Biochemist: Which surface does this minibinder cover on the Clostridium CXXX repeat peptide modification system protein?

The target is MLGVLKVFKEKLGNLKLNEREEILMLLERKWALEELMDALDSQPYSDEEKKDLHIRIVADLEKNQVAYKKWMSDITEKYHWKIGDEARCKIDFNTSEIFIVQQSE

The starting binder is MTEEKRELKKKLVPVIFEIVRSLSDEGIRELFKSEELKEAFREIERILGPEGARSLMYIMIAYASLKLGEESFEPLGRALQ

Predicted complex (target, then binder):
């Protein structure tokens, strides 16, 4: 067995515009909620008000994660792609390409 | 975005917080329908670029929607179009 691993990209296909825009919106929503949570600490609110908004932000981030997993499941079923590890699935938003990044021997 | 624009964006977030916090539920809905808010985001886009304006718009929609108890961001996003 070789002691050096190669990084390999396998293109699965292209996303349609609506599919690309949907996942981009989920990512932007995640970033917006994270930024909102980050900014909350500096606001002149009561401790109880900050706690309530924080709980709502976390709940909405969890819903966003569920929506992301549903998007991934729907797209792979639609195109019959085999994605074992979602963490290795990458999207190029300039080209709308989706691919798997793997290490192989 | 440049560091200068990123710092300006950070200064606008507290303004957005105070606007949303200070309004009643109906006041928020009326604000999101207003031409004044649309013009404000067009000006923000001229200053910060489209990425910065979109970011602030989503932050405002996120906060307003959470305050109103909305299950999605769609109603306020559509109103702001």
């Amino acid at each position: 067995m070789l002691g050096v691993l190669k990084v390999f990209k396998e293109k699965l296909g292209n996303l349609k515009l609506n599919e690309r825009e949907e996942i981009l919106m989920l990512l932007e929503r995640k970033w917006a909620l994270e930024e909102l949570m980050d900014a909350l600490d500096s606001q002149p609110y009561s401790d109880e008000e900050k706690k309530d908004l924080h709980i709502r932000i976390v709940a909405d981030l969890e819903k966003n994660q569920v929506a992301y997993k549903k998007w991934m499941s729907d797209i792979t079923e639609k195109y019959h792609w085999k994605i074992g590890d979602e963490a290795r699935c990458k999207i190029d938003f300039n080209t709308s390409e989706i691919f798997i990044v793997q290490q192989s021997e | 975005m440049t560091e200068e624009k990123r710092e300006l964006k950070k200064k606008l977030v507290p303004v957005i917080f105070e606007i949303v916090r200070s309004l009643s539920d109906e006041g928020i809905r009326e604000l999101f329908k207003s031409e004044e808010l649309k013009e404000a985001f067009r000006e923000i886009e001229r200053i910060l670029g489209p990425e910065g304006a979109r970011s602030l718009m989503y932050i405002m929609i996120a906060y307003a929607s959470l305050k109103l108890g909305e299950e999605s961001f769609e109603p306020l996003g559509r109103a702001l179009q």

Structural biologist: A mostly helical face, where the target's Leu33, Leu36, Leu40, Tyr45 and Leu53 lie among charged residues. Every structure and binding outcome here is computed, not measured. Mutations are always in the binder, and the residues they touch are the target's.

Biochemist: The first trial changes loop threonine 2 to serine and helix 4's tyrosine 63 to histidine. Only Tyr63 has steady contacts, with Leu36 and Leu53. Does affinity rise?

Structural biologist: No, predicted affinity falls sharply, and no reliable pose emerges. Histidine may be too polar for those leucines, though the mutations aren't separated.

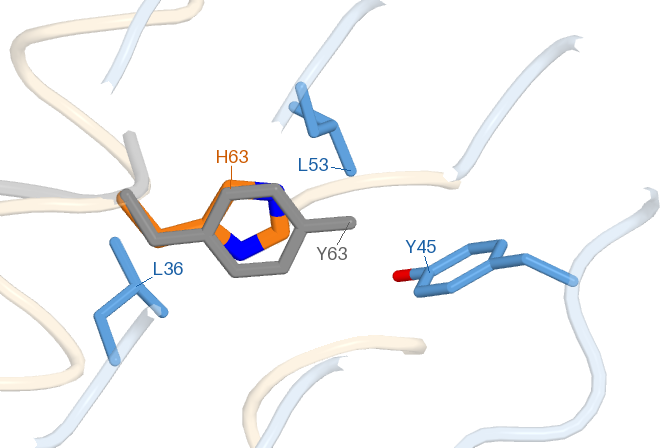
Tyrosine 63 to histidine, old side chain gray and new orange, with target Leu36, Tyr45 and Leu53 in blue. Each close-up shows one of several predicted models, with close polar atoms joined by dashes; the text follows the consensus of the predictions, so the two can differ.

Biochemist: Estimate the effect of arginine 54 to tyrosine with alanine 62 to glutamate, in helix 4. Arg54 salt-bridges Glu28; Ala62 grazes Leu33 and Leu36.

Structural biologist: They likely impair binding severely, leaving its geometry uncertain. Losing a salt bridge or burying a charge could each explain that.

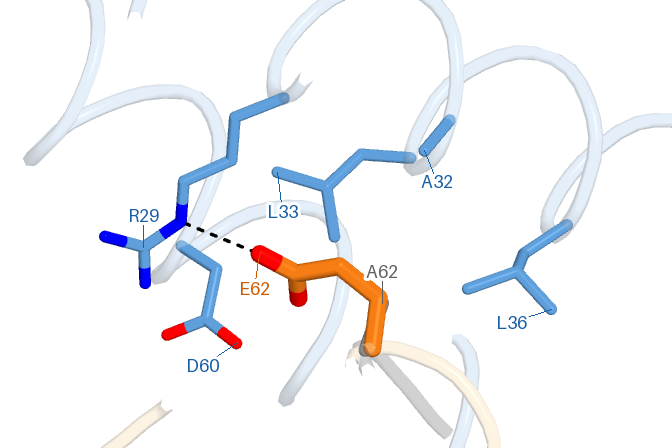
Alanine 62 to glutamate, near target Leu33 and Leu36.

Biochemist: What do arginine 21 to leucine and leucine 66 to glutamine do? Helix 1's Arg21 touches Tyr45 and pairs with Glu49; helix 4's Leu66 meets Leu53, Ile57 and Asp60.

Structural biologist: They greatly weaken predicted binding, with no dependable placement. Both plausibly spoil a chemical match, one ionic and one hydrophobic.

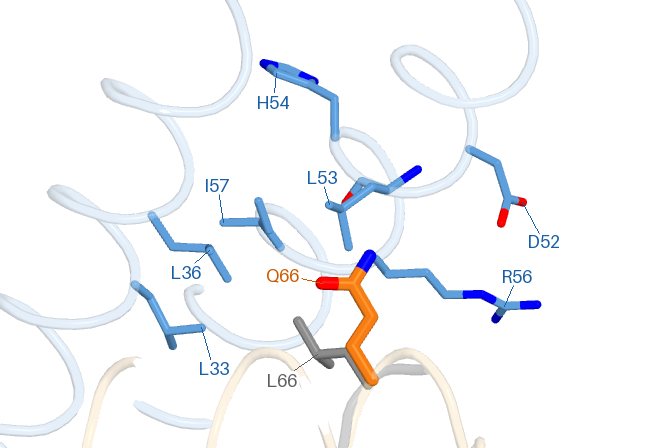
Leucine 66 to glutamine, overlaid on the earlier pose near target Leu53 and Ile57.

Biochemist: Is glutamate 18 to aspartate with tyrosine 63 to glutamate a gain? Helix 1's Glu18 brushes Tyr45, while Tyr63 covers Leu36 and Leu53.

Structural biologist: No, expected affinity drops steeply, without a convincing complex. I suspect a carboxylate suits those leucines poorly.

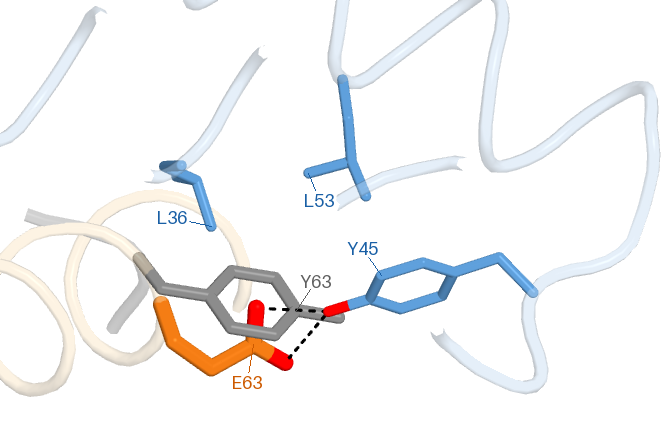
Tyrosine 63 to glutamate, near target Leu36 and Leu53.

Biochemist: Your estimate for tyrosine 58 to arginine? It rests on Glu28 and Ala32 from helix 4.

Structural biologist: It likely improves binding, and this becomes the best design so far. Arg58 keeps Ala32 and replaces the binder's Lys9 in a salt bridge with Glu35. Positive charge seems suited to this acidic edge.

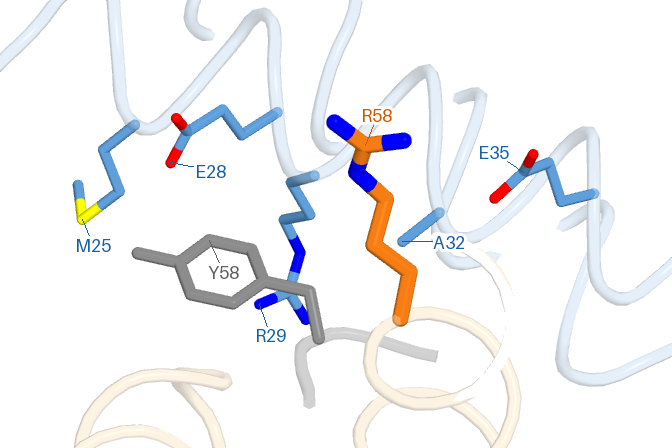
Tyrosine 58 to arginine, near target Glu28, Ala32 and Glu35.

Biochemist: With Arg58 carried forward, what does tyrosine 63 to valine do against Leu36 and Leu53?

Structural biologist: It weakens modelled binding. Valine keeps Leu36 but loses Leu53, suggesting that hydrophobicity without reach is insufficient.

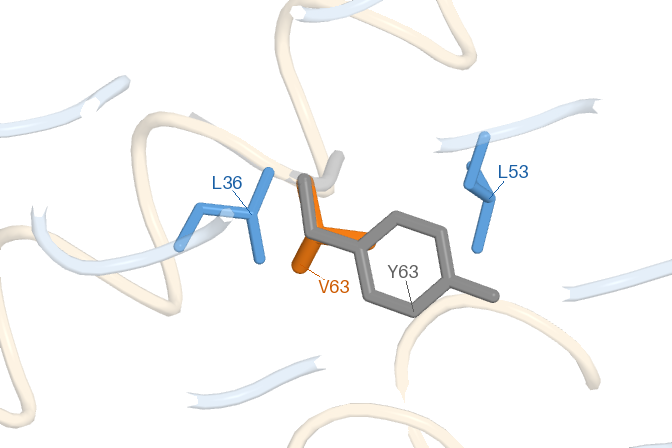
Tyrosine 63 to valine, near target Leu36 and Leu53.

Biochemist: Do phenylalanine 17 to asparagine and serine 72 to tryptophan raise affinity? Helix 1's Phe17 nestles among Leu36, Ala39, Leu40, Gln43 and Tyr45; helix 5's Ser72 skims Arg29.

Structural biologist: No, they reduce predicted affinity. Asn17 retains only Gln43, with a hydrogen bond, and Trp72 still just skims Arg29. Lost nonpolar packing is the probable cost.

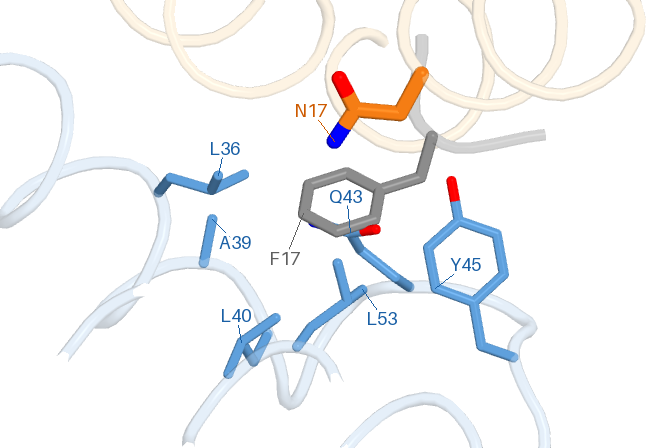
Phenylalanine 17 to asparagine, near target Leu40, Gln43 and Tyr45.

Biochemist: How would you judge leucine 66 to proline with glutamate 71 to isoleucine? Leu66 now touches Ile57 and Asp60, with a backbone hydrogen bond to Arg56; helix 5's Glu71 grazes Arg29 and Lys63.

Structural biologist: Binding likely suffers badly, and no pose is trustworthy. Proline may disrupt helix 4.

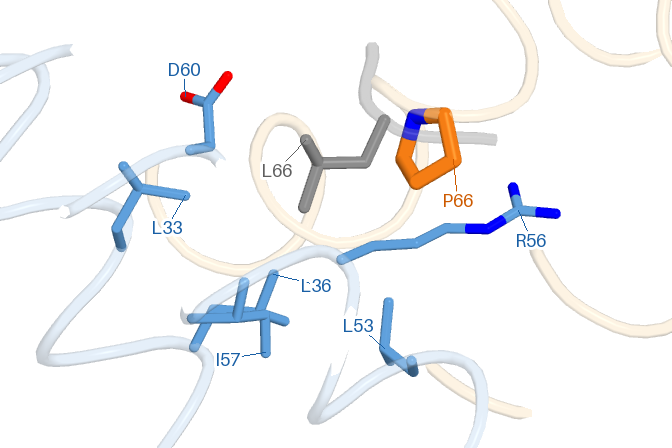
Leucine 66 to proline, overlaid on the earlier pose near target Arg56, Ile57 and Asp60.

Biochemist: What happens with lysine 9 to tyrosine, valine 15 to alanine and tyrosine 63 to alanine? The first two, in helix 1, lack steady contacts; Tyr63 spans its two target leucines.

Structural biologist: Computed binding weakens greatly. Tyr9 and Ala15 stay unengaged, Ala63 hardly reaches Leu36, and the binder's Ser55 loses its hydrogen bond to Glu35. Removing the ring is my main suspect.

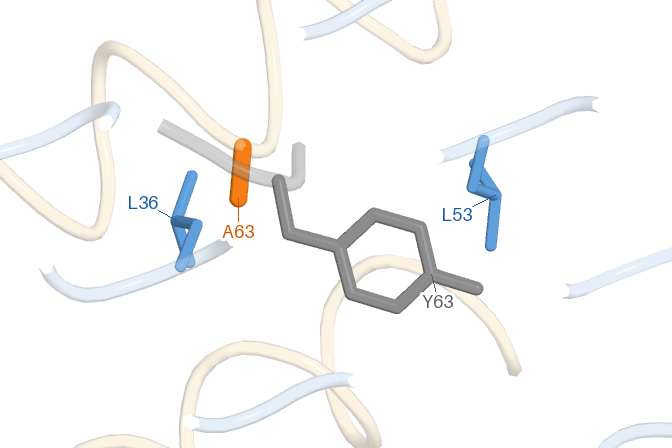
Tyrosine 63 to alanine, near target Leu36 and Leu53.

Biochemist: Is there a gain from proline 14 to serine, tyrosine 63 to leucine and phenylalanine 73 to tyrosine? Helix 1's Pro14 touches Gln43, Tyr63 the same leucines, and helix 5's Phe73 Arg29, Ala32 and Leu33.

Structural biologist: No, predicted affinity declines. Ser14 hydrogen-bonds to Gln43 and Tyr73 to Asp60, but Leu63 misses Leu53, and Tyr73 leaves Ala32 and Leu33. The new bonds apparently don't repay the lost packing.

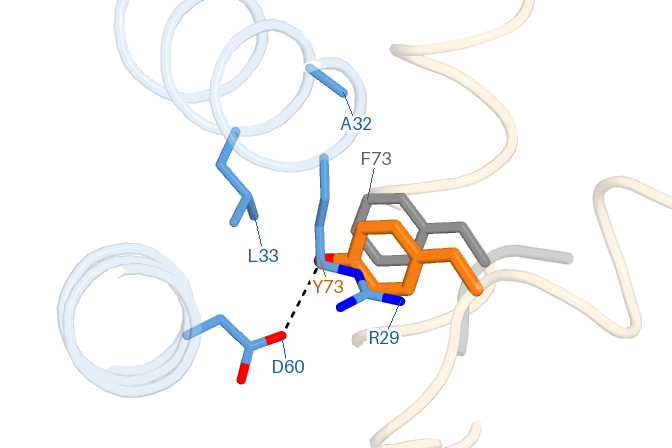
Phenylalanine 73 to tyrosine, near target Arg29, Leu33 and Asp60.

Biochemist: Estimate phenylalanine 17 to alanine alone, in that patch around target Leu40.

Structural biologist: It likely impairs binding heavily. Ala17 only brushes Gln43 and Tyr45, and the binder's Ser55 and Arg58 lose Glu35, though its Lys9 regains it. Emptying the patch seems to unsettle the wider interface.

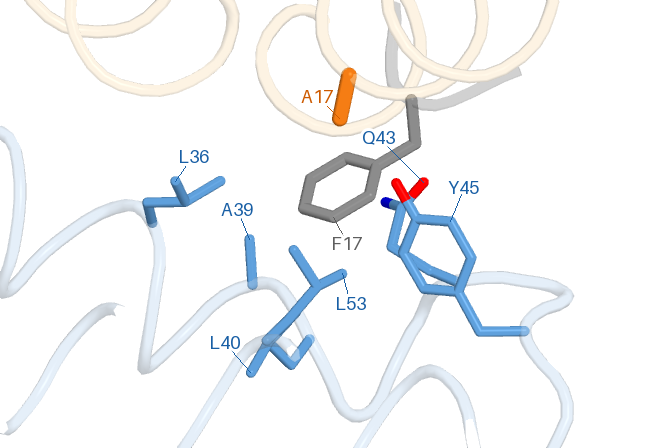
Phenylalanine 17 to alanine, near target Leu36, Leu40 and Tyr45.

Biochemist: What does serine 24 to aspartate do, in a loop without steady target contact?

Structural biologist: Nothing notable; predicted binding holds. Asp24 finds no partner either, which presumably explains it.

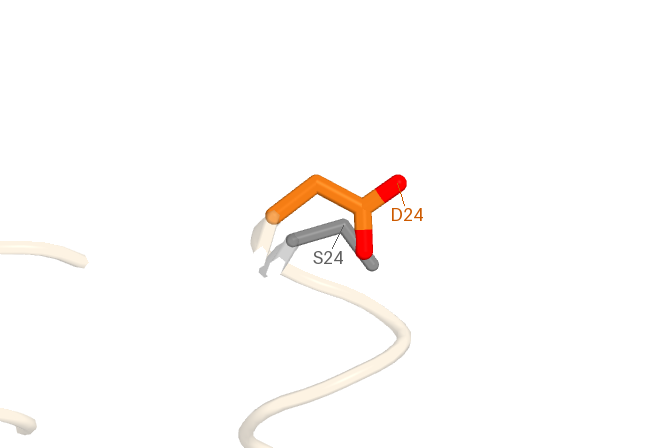
Serine 24 to aspartate, with no target residue close enough to draw.

Biochemist: Does phenylalanine 73 to aspartate gain affinity, where the ring meets Arg29, Ala32 and Leu33?

Structural biologist: No, it lowers expected affinity. Asp73 salt-bridges Arg29 but gives up the other two, so nonpolar coverage appears worth more here.

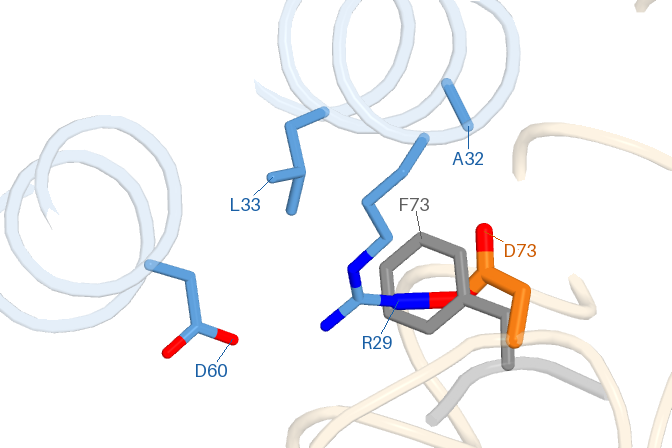
Phenylalanine 73 to aspartate, near target Arg29, Ala32 and Leu33.

Biochemist: What is your estimate for lysine 5 to glutamine, methionine 60 to leucine and glycine 77 to tyrosine? They sit in helices 1, 4 and 5, without steady contacts.

Structural biologist: They likely improve binding, and all three join the best design so far. Only Tyr77 engages, against Met25, Glu28, Arg29 and Ala32. The binder's Glu74 gains Met25, while its Phe73 loses its packing. The added ring may extend the interface, but this trial doesn't isolate it.

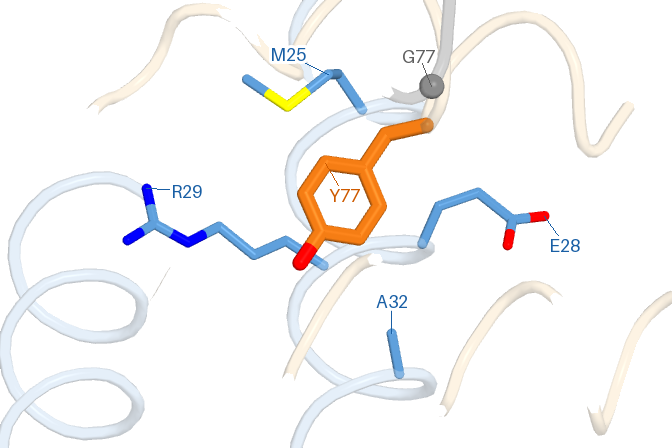
Glycine 77 to tyrosine, with the old binder overlaid on the new pose, near target Met25 and Glu28.

Biochemist: What do valine 15 to isoleucine in helix 1 and serine 34 to threonine in a loop do? Neither has a steady target partner.

Structural biologist: They strengthen predicted binding, and both are carried forward. Neither gains a partner, so direct contacts don't explain it. Elsewhere the binder's Ile59 gains Ala39 and its Phe73 gains Glu28, while Arg58's bridge to Glu35 becomes simple packing and Tyr77 loses Arg29 and Ala32.

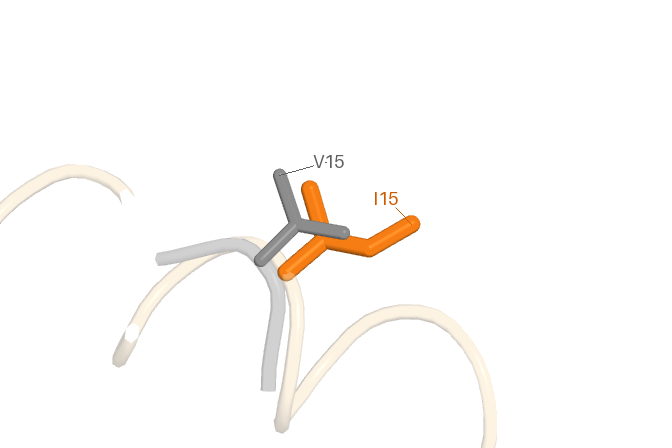
Valine 15 to isoleucine, with no target residue close enough to draw.

Biochemist: Is serine 55 to glutamate a gain? From helix 4, it hydrogen-bonds to Glu35.

Structural biologist: No, computed affinity is about unchanged, so Ser55 stays. Glu55 lies against Glu35, where packing may offset the repulsion between like charges.

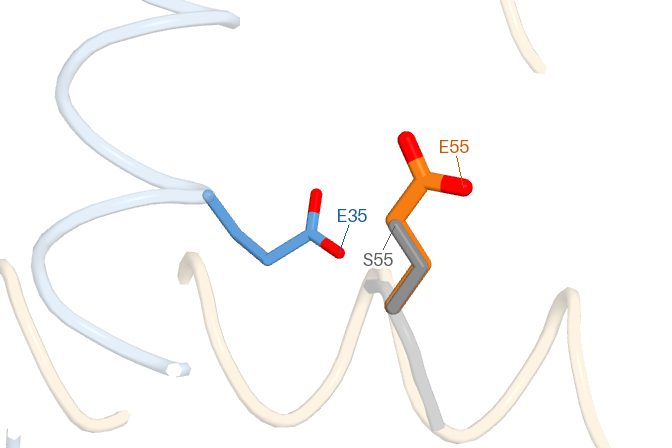
Serine 55 to glutamate, beside target Glu35.

Biochemist: Estimate phenylalanine 17 to leucine. The ring still contacts Leu36, Ala39, Leu40, Gln43 and Tyr45.

Structural biologist: It likely maintains binding, though Phe17 is retained. Leu17 touches just Leu40 and Gln43, but a sizeable hydrophobic side chain apparently suffices in this design.

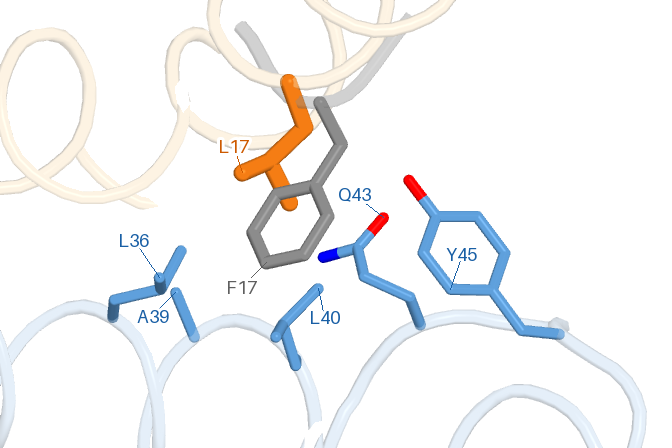
Phenylalanine 17 to leucine, near target Leu40 and Gln43.

Biochemist: What comes of phenylalanine 17 to lysine, isoleucine 59 to phenylalanine and glutamate 70 to glutamine? Phe17 fills that patch, helix 4's Ile59 touches Glu35, Leu36 and Ala39, and helix 5's Glu70 salt-bridges Arg29 near Asp60.

Structural biologist: Modelled binding weakens drastically, and the binder can't be placed reliably. A buried charge, crowding or a lost salt bridge could each contribute.

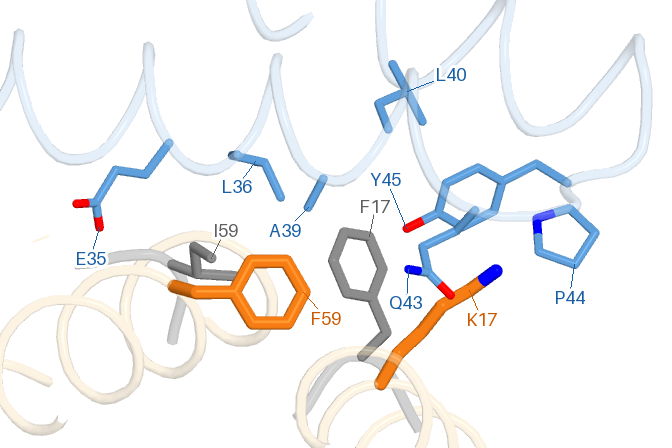
Phenylalanine 17 to lysine and isoleucine 59 to phenylalanine, near target Glu35, Leu36, Ala39 and Leu40.

Biochemist: Which design is best overall?

Structural biologist: The one carrying Gln5, Ile15, Thr34, Arg58, Leu60 and Tyr77. It is predicted to bind far better than the start, with a confidently modelled interface.

Its sequence is MTEEQRELKKKLVPIIFEIVRSLSDEGIRELFKTEELKEAFREIERILGPEGARSLMRILIAYASLKLGEESFEPLYRALQ

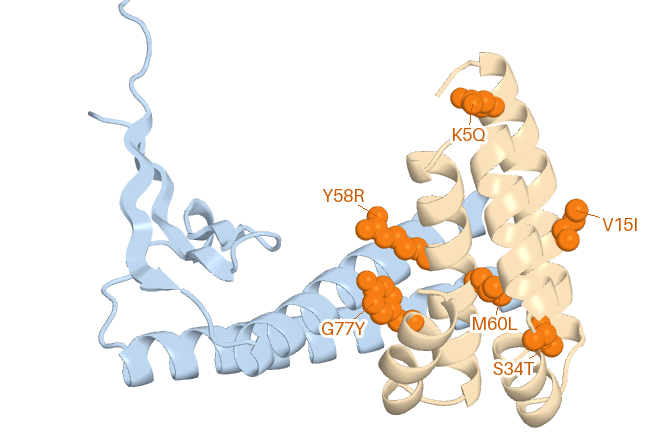
The final complex, target pale blue and binder pale orange, with side chains that differ from the start as orange spheres.

Biochemist: So what does this target want from a binder?

Structural biologist: The predictions favor a hydrophobic centre: phenylalanine or leucine at binder position 17 against target Leu40, and tyrosine at 63 reaching Leu36 and Leu53. The binder's Ile59, small Ala62 and Leu66 complete it, though these are only ever changed alongside other residues.

Around the rim, they favor arginine at 58, which finally pairs with target Glu28, and a design with aromatic rings at 73 and 77 along the target helix running from Met25 to Ala32. The binder's Arg21, Glu70 and Arg78 add modelled salt bridges to Glu49, Arg29 and Glu21, respectively. The predictions argue against small or charged side chains at 17 and 63, probably against proline within helix 4, and against trading nonpolar packing for an isolated hydrogen bond or salt bridge.